# Side-chain swaps in a minibinder against FliJ

The target is the flagellar protein FliJ from a Methylococcaceae bacterium.

Target sequence: MANHWSTLKNIRQSSVDAAQAACLAQQKLLADTEASIQSLDGYINDYHSELMNAEQNSARLDVIVRLREFIQQLYDMKKAQRQKSLQLQQEMHQKQQHLNTCLTELKVIEKIEEREQEALQAFRDYQEMRENEETARQVFLTHRDGG

Starting binder sequence: SEEEYLRKDLESTKRLLRVIRDLLDILFSGDDGDDDNFDEHKRSLSKKYESVKKEVKEKEKKLKK

The predicted pose of the binder on its target:
Amino acid sequence: MANHWSTLKNIRQSSVDAAQAACLAQQKLLADTEASIQSLDGYINDYHSELMNAEQNSARLDVIVRLREFIQQLYDMKKAQRQKSLQLQQEMHQKQQHLNTCLTELKVIEKIEEREQEALQAFRDYQEMRENEETARQVFLTHRDGG
Amino acid sequence: SEEEYLRKDLESTKRLLRVIRDLLDILFSGDDGDDDNFDEHKRSLSKKYESVKKEVKEKEKKLKK
Repeated sequence: MANHWSTLKNIRQSSVDAAQAACLAQQKLLADTEASIQSLDGYINDYHSELMNAEQNSARLDVIVRLREFIQQLYDMKKAQRQKSLQLQQEMHQKQQHLNTCLTELKVIEKIEEREQEALQAFRDYQEMRENEETARQVFLTHRDGG
Repeated sequence: SEEEYLRKDLESTKRLLRVIRDLLDILFSGDDGDDDNFDEHKRSLSKKYESVKKEVKEKEKKLKK
């Protein structure tokens, strides 16, 4: 028959593993979003320089309008990515708190299991002591008559 | 010269195509299927990508002559 604390420990370990996987996945999403923001910043800077050059060189109006519209589109995407980053950071915090809870619950089960094993060993030691005392008593009683 | 202008214009258009491709990769990398506003950005940039891709092919053909 399986120890019920061992079964609970396995359940808690599975929860820890799932929570760890969720944190790692969230970290990847955050890193990708931050890299996207860095790419957008680079493009915004590049196209601002292109716009300044076009204006200084009296480029055609349709070129200038096209550049301004694309730069605005880049800013709109950057705003969306920053909002996504803030949401992912909040979710990461919640996932980390959940992982910490799972780890704490696992440690509680591990401590209970440890204490139960100590109690079982103490009981077995007591039983062995009583068996040794009974054996010695029987040997003594046998030798009293053997004489 | 006209050839030099056309080559610079083609290079700028190719660069724009690469930038739009990167933006599309950004938009399609997440699980955002339920956001209608996000879907509009995907459609707008996809349309722009195909338009600019066509421009690159037309400009390449013009320079080949």

All structures and binding effects described here are computed, and none has been measured at the bench.

## Mutant 1: L16Y+E55I

In the starting design, L16 on the binder's first helix rests against target F70, and E55 on its second helix forms a salt bridge with target R66. With both swapped, predicted affinity decreases.

The model cannot place this mutant reliably. Isoleucine cannot pair with arginine's charge, and tyrosine brings bulk and a hydroxyl to a hydrophobic contact, so either swap could be responsible. The starting design remains the incumbent, the best so far.

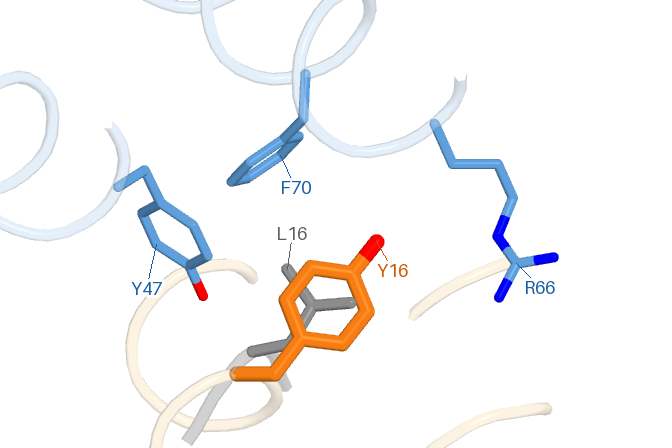
Binder swap L16Y beside target Y47, R66 and F70, with the old side chain in gray, the new one in orange and target residues in blue. In every panel, a dashed line is a polar contact in that particular model; the discussion ignores those that don't recur across predictions.

## Mutant 2: L23F

Binder L23, on the first helix, nestles among target Y43, F70, L74 and M77. The phenylalanine mutant is predicted to bind far more weakly.

No trustworthy bound arrangement emerges. Phenylalanine is still hydrophobic, so shape is the likely problem: a broad, rigid ring may not fit where leucine does. L23 stays.

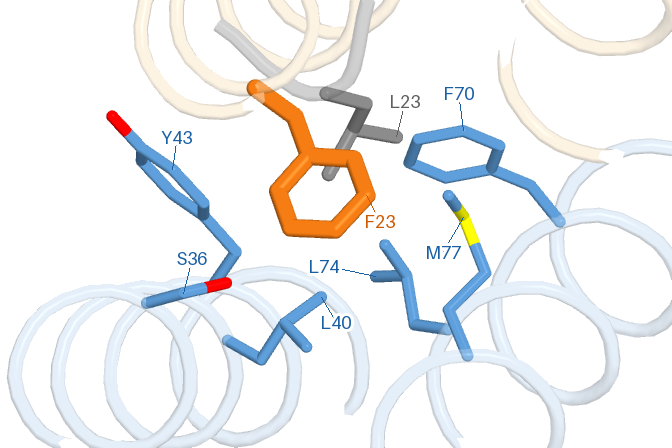
Binder swap L23F among target S36, L40, Y43, F70, L74 and M77.

## Mutant 3: K48L

K48, on the binder's second helix, lies against target F70. Replacing it with leucine improves predicted binding.

L48 touches the same ring. It probably offers a better nonpolar surface, without holding a charge near a hydrophobic patch, where shedding water is costly. K48L is carried forward in the new incumbent.

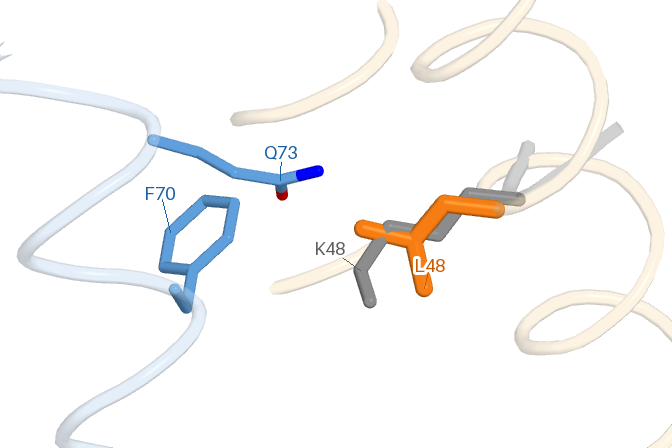
Binder swap K48L near target F70 and Q73.

## Mutant 4: E55R

This swap reverses the charge of binder E55, the salt-bridge partner of target R66. By the model, the mutant is much less likely to bind.

Its position on the target becomes uncertain. A plausible reason is that attraction between opposite charges has given way to repulsion between arginines. The incumbent keeps E55.

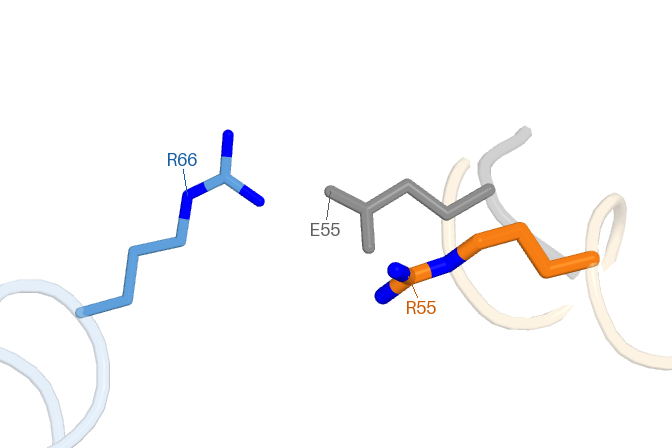
Binder swap E55R with target R66.

## Mutant 5: L23F

Phenylalanine again replaces binder L23 amid target Y43, F70, L74 and M77, now in the design carrying K48L. Predicted affinity drops sharply.

Once more the model finds no convincing placement. The leucine at binder position 48 apparently does not make room for a ring at 23, and the swap is discarded.

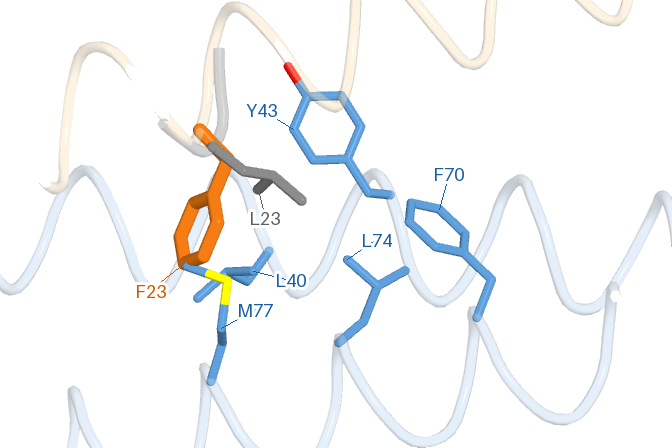
Binder swap L23F, laid onto the earlier design's pose, with target L40, Y43, F70, L74 and M77.

## Mutant 6: D22H

D22, on the binder's first helix, lies against target Y43 and hydrogen-bonds to it. With histidine there, the binder is predicted to bind more tightly.

H22 keeps both kinds of contact, so the gain is not explained by a new partner. Its flat, mostly uncharged ring may cover the tyrosine better than a small carboxylate does. D22H joins K48L in the incumbent.

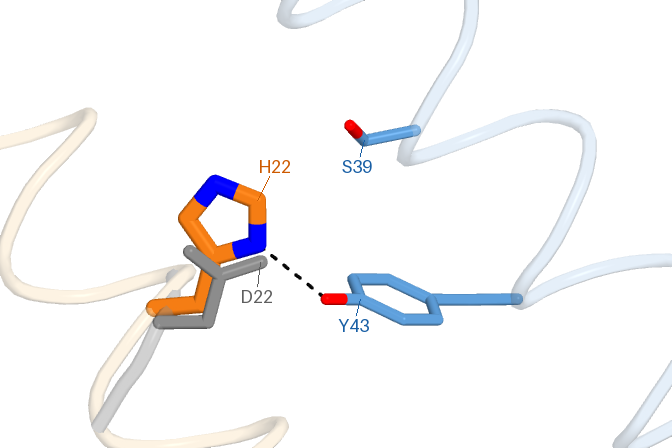
Binder swap D22H beside target S39 and Y43.

## Mutant 7: E55F

An aromatic side chain replaces binder E55, which pairs with target R66. Predicted binding is greatly reduced.

F55 makes no lasting contact with the target. Aromatic rings can stack with arginine, but this one does not in the model. Together with E55R, this suggests that the negative charge is what suits the position. E55 is retained.

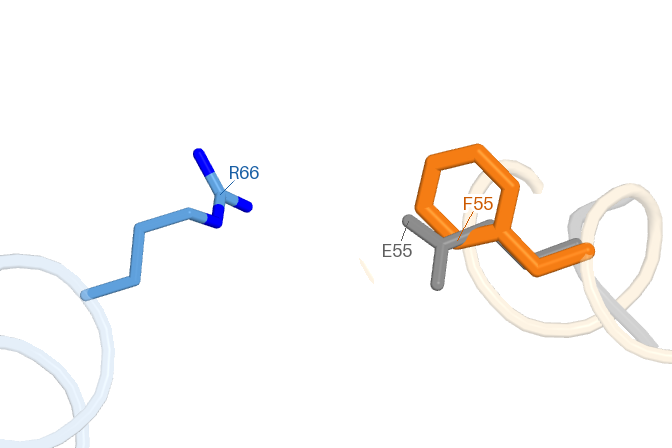
Binder swap E55F with target R66.

## Mutant 8: V19T

Binder V19 sits on the first helix against target Y43, Y47 and F70. Threonine leaves predicted affinity essentially unchanged.

T19 has nearly valine's shape, touches the same rings and adds a hydrogen bond to Y47. That bond may only repay the cost of taking a hydroxyl out of water. The incumbent keeps V19.

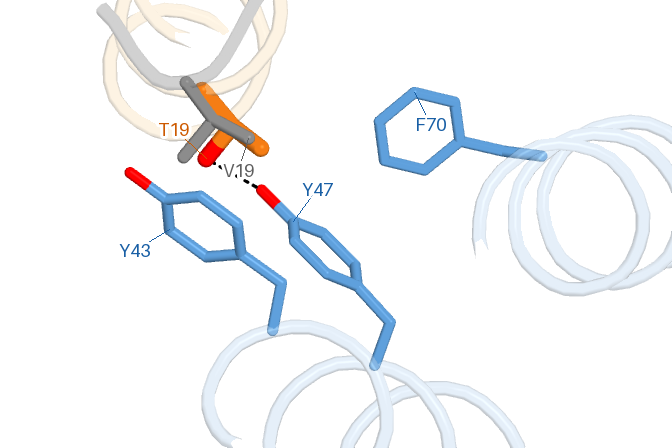
Binder swap V19T among target Y43, Y47 and F70.

## Mutant 9: K14Q

K14 is on the binder's first helix and has no persistent contact with the target. The glutamine mutant is about as likely to bind, by the model.

Q14 also stays clear of the target, which probably explains why removing this charge matters so little. The swap is not kept.

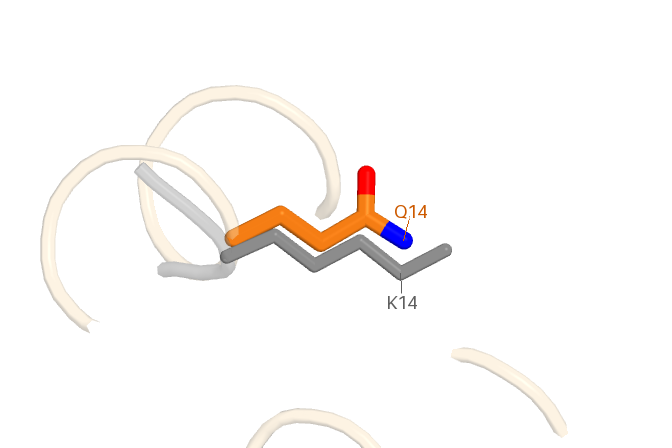
Binder swap K14Q, with no target residue close enough to be drawn.

## Mutant 10: H22S

Serine replaces binder H22, which hydrogen-bonds to target Y43 and leans on it. A large decrease in predicted affinity follows.

S22 still touches Y43 and still makes a hydrogen bond, so the contacts alone do not account for the drop. Aspartate, histidine and serine all make that bond. Histidine's advantage may lie in the surface it presents to the tyrosine, of which serine has very little. H22 stays.

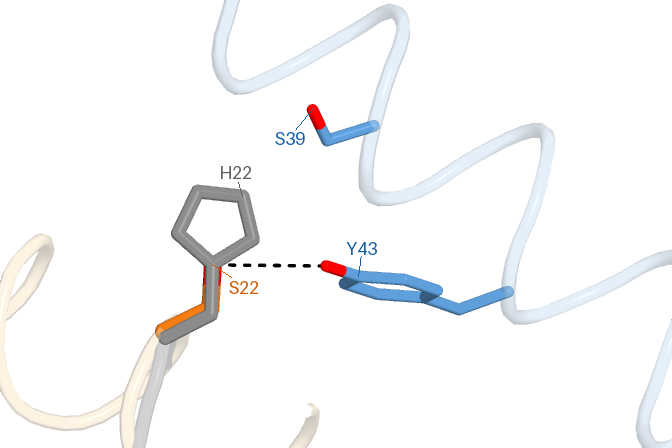
Binder swap H22S beside target S39 and Y43.

## Mutant 11: S44M

S44, on the binder's second helix, hydrogen-bonds to target Q73. With methionine in its place, predicted binding is about the same.

M44 lies against Q73 without the hydrogen bond. The trade of a polar contact for a nonpolar one appears to be even, and the incumbent keeps S44.

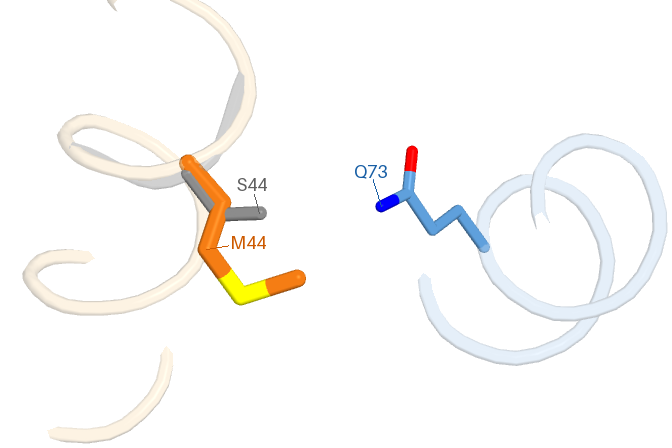
Binder swap S44M with target Q73.

## Mutant 12: L16I+L27F

On the incumbent's first helix, L16 touches target Y47 and F70, while L27 touches target M77. The double mutant is predicted to bind much more weakly.

The model does not settle on a dependable complex. Isoleucine branches close to the backbone and phenylalanine is bulkier than leucine, so either could disturb the fit despite being hydrophobic. Their effects cannot be separated, and neither is kept.

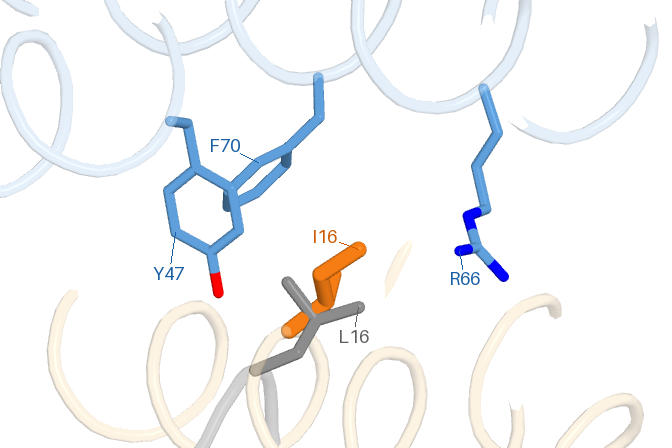
Binder swap L16I near target Y47, R66 and F70.

## Mutant 13: L23Y

Tyrosine takes the place of binder L23 in the cluster of target Y43, F70, L74 and M77. Predicted affinity falls steeply.

How this mutant would sit on the target is unresolved. Tyrosine probably shares phenylalanine's poor fit, with a hydroxyl to accommodate as well. The incumbent is unchanged.

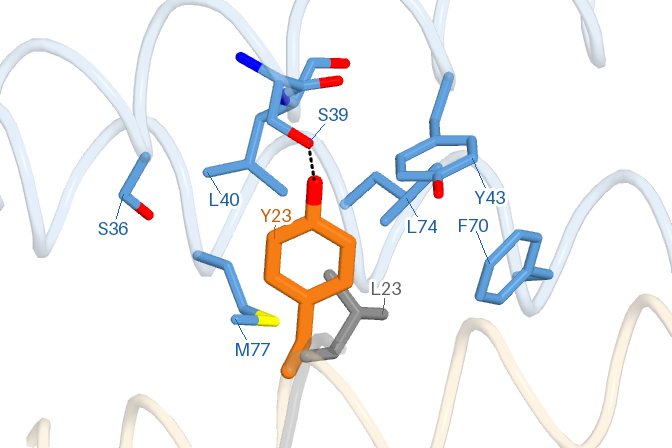
Binder swap L23Y among target S36, S39, L40, Y43, F70, L74 and M77.

## Mutant 14: L16Q+I26E

Polar residues replace binder L16, which contacts target Y47 and F70, and binder I26, a first-helix residue that contacts target S36, M77 and Q81. Predicted binding is reduced.

Q16 keeps F70 but loses Y47. E26 keeps S36 and hydrogen-bonds to target S39, but leaves M77 and Q81. Elsewhere, binder E2 and D9 gain salt bridges with target R60 and R66 respectively, and binder Y5 meets R60. Meanwhile binder V19 loses Y47, and binder L23 loses F70 and L74.

The binder seems to shift, gaining peripheral contacts that do not make up for the lost hydrophobic packing. Neither swap can be blamed alone, and both are dropped.

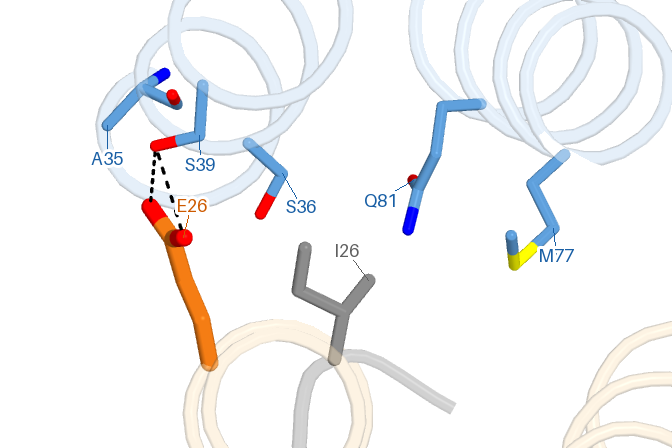
Binder swap I26E near target A35, S36, S39, M77 and Q81.

## Mutant 15: L23M

Methionine replaces binder L23 against target Y43, F70, L74 and M77. The model predicts little change in affinity.

M23 holds on to F70, L74 and M77 but loses Y43, while binder I26 gains contact with target L40. A flexible hydrophobic chain can presumably adapt to a space that the aromatic rings cannot. With no clear gain, L23 stays.

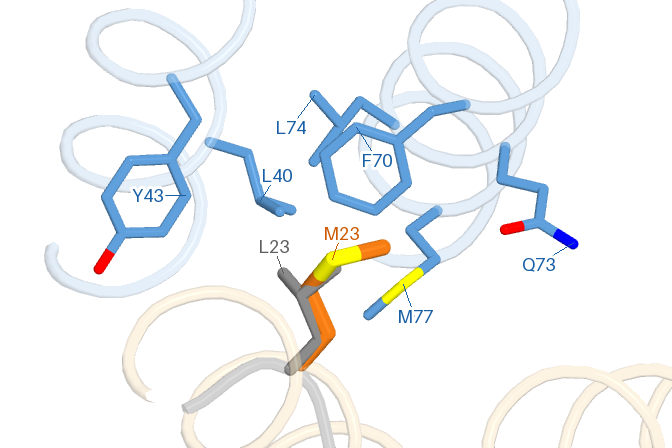
Binder swap L23M among target L40, Y43, F70, Q73, L74 and M77.

## Mutant 16: R15Y

R15, on the binder's first helix, forms a salt bridge with target D46 in the starting design but only grazes target Y47 in the incumbent. Swapping it for tyrosine leaves predicted binding practically unchanged.

Y15 lies against target Y43, D46 and Y47 and hydrogen-bonds to D46. However, binder L23 loses Y43, and the salt bridge from binder E55 to target R66 disappears. The gains may offset the losses, which would mean that even this bridge can be compensated for. R15 is retained.

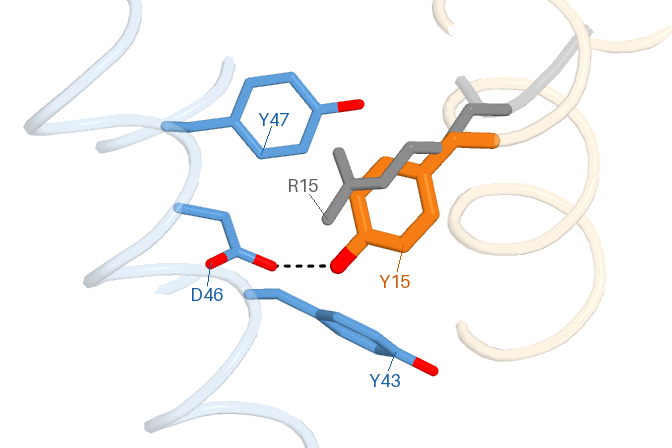
Binder swap R15Y beside target Y43, D46 and Y47.

## Mutant 17: I26N

Asparagine alone replaces binder I26, the neighbor of target S36, M77 and Q81. This mutant is less likely to bind, by the model.

N26 only brushes S36. Binder L27 picks up target S36 and L40, and binder F28 reaches M77, but binder L23 loses F70, L74 and M77. As in mutant 14, a polar residue at 26 accompanies a loss of packing around L23, suggesting that isoleucine helps keep the helix seated. I26 stays.

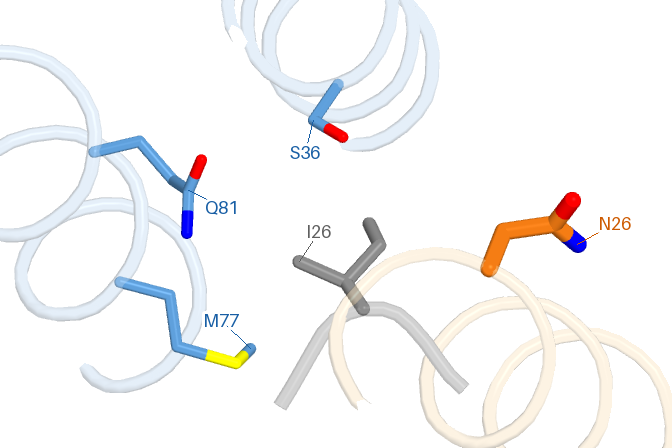
Binder swap I26N near target S36, M77 and Q81.

## Mutant 18: L23H

Histidine is tried in place of binder L23, among target Y43, F70, L74 and M77. Predicted affinity decreases greatly.

The model again offers no reliable binding geometry. Histidine is smaller than the other rings tried here, but it is rigid and polar, probably a poor match for these hydrophobic surroundings. The incumbent keeps its leucine.

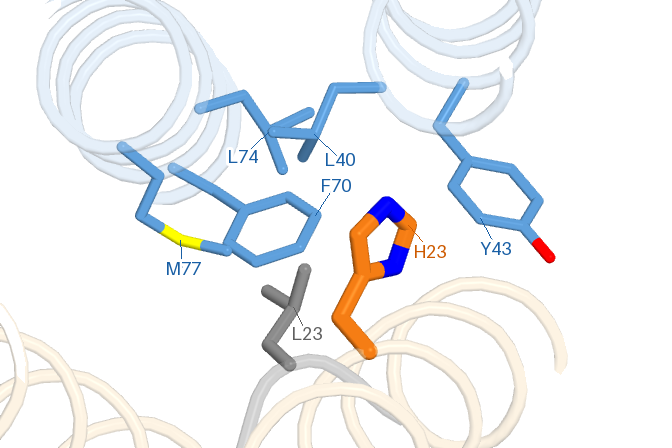
Binder swap L23H among target L40, Y43, F70, L74 and M77.

## Mutant 19: L16F+G30Q

Binder L16 rests against target Y47 and F70, and G30, in the loop after the first helix, makes only glancing contact with target K84. With both swapped, the binder is predicted to bind more tightly.

F16 keeps Y47 and F70, perhaps covering them more fully, and Q30 forms a hydrogen bond to target Q81. Either or both could supply the gain. Mutant 1 also put a ring at 16, but it removed E55 too, so it does not show that rings are unwelcome there. Both swaps enter the incumbent.

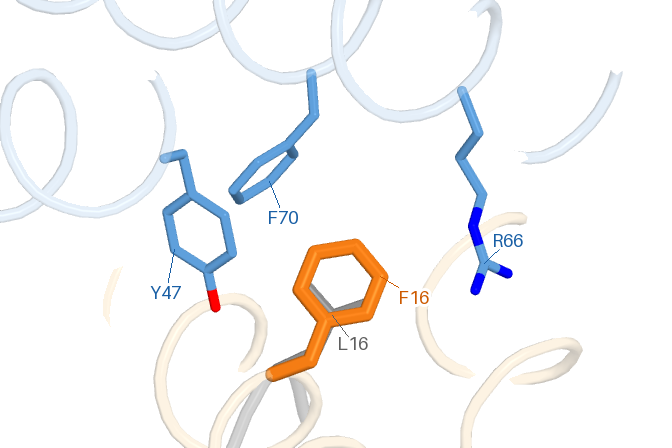
Binder swap L16F near target Y47, R66 and F70.

## The best design

Mutant 19 is the overall best, carrying L16F+D22H+G30Q+K48L. It is predicted to bind far more tightly than the starting design, and the model is confident of its interface.

Final binder sequence: SEEEYLRKDLESTKRFLRVIRHLLDILFSQDDGDDDNFDEHKRSLSKLYESVKKEVKEKEKKLKK

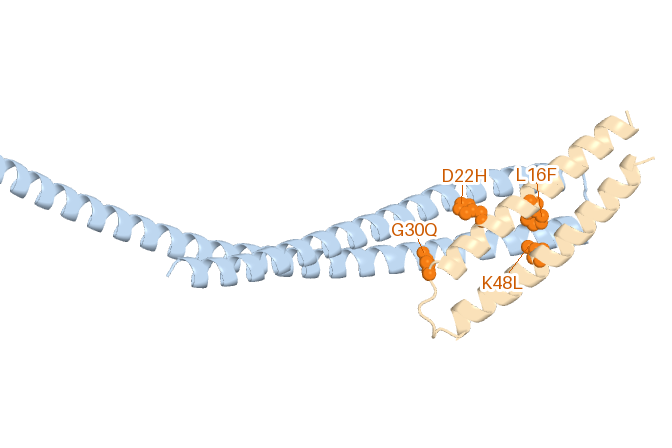
The final complex, with the target in pale blue, the binder in pale orange and side chains that differ from the start as orange spheres.

## What this target wants from a binder

The predictions favor a closely fitted hydrophobic face against target Y43, Y47, F70, L74 and M77. Binder L23 is central: methionine is tolerated there, but phenylalanine, tyrosine and histidine are to be avoided. Binder F16, V19, I20 and L48 gather around target F70, with leucine preferred to lysine at 48 and threonine acceptable at 19. Binder I26 and L27 cover target M77, and the model favors keeping 26 nonpolar.

Around that face, the predictions favor histidine at binder position 22 against target Y43, over aspartate and especially serine. They favor glutamate at 55 opposite target R66, where arginine and phenylalanine are costly. Binder Q30 reaches target Q81, though its benefit is seen only together with F16. Binder R15 and S44 meet target D46 and Q73 in the final model, but each tolerates the substitute tried. Extra hydrogen bonds or salt bridges do not by themselves raise predicted affinity, and the model disfavors gaining them at the expense of packing around L23.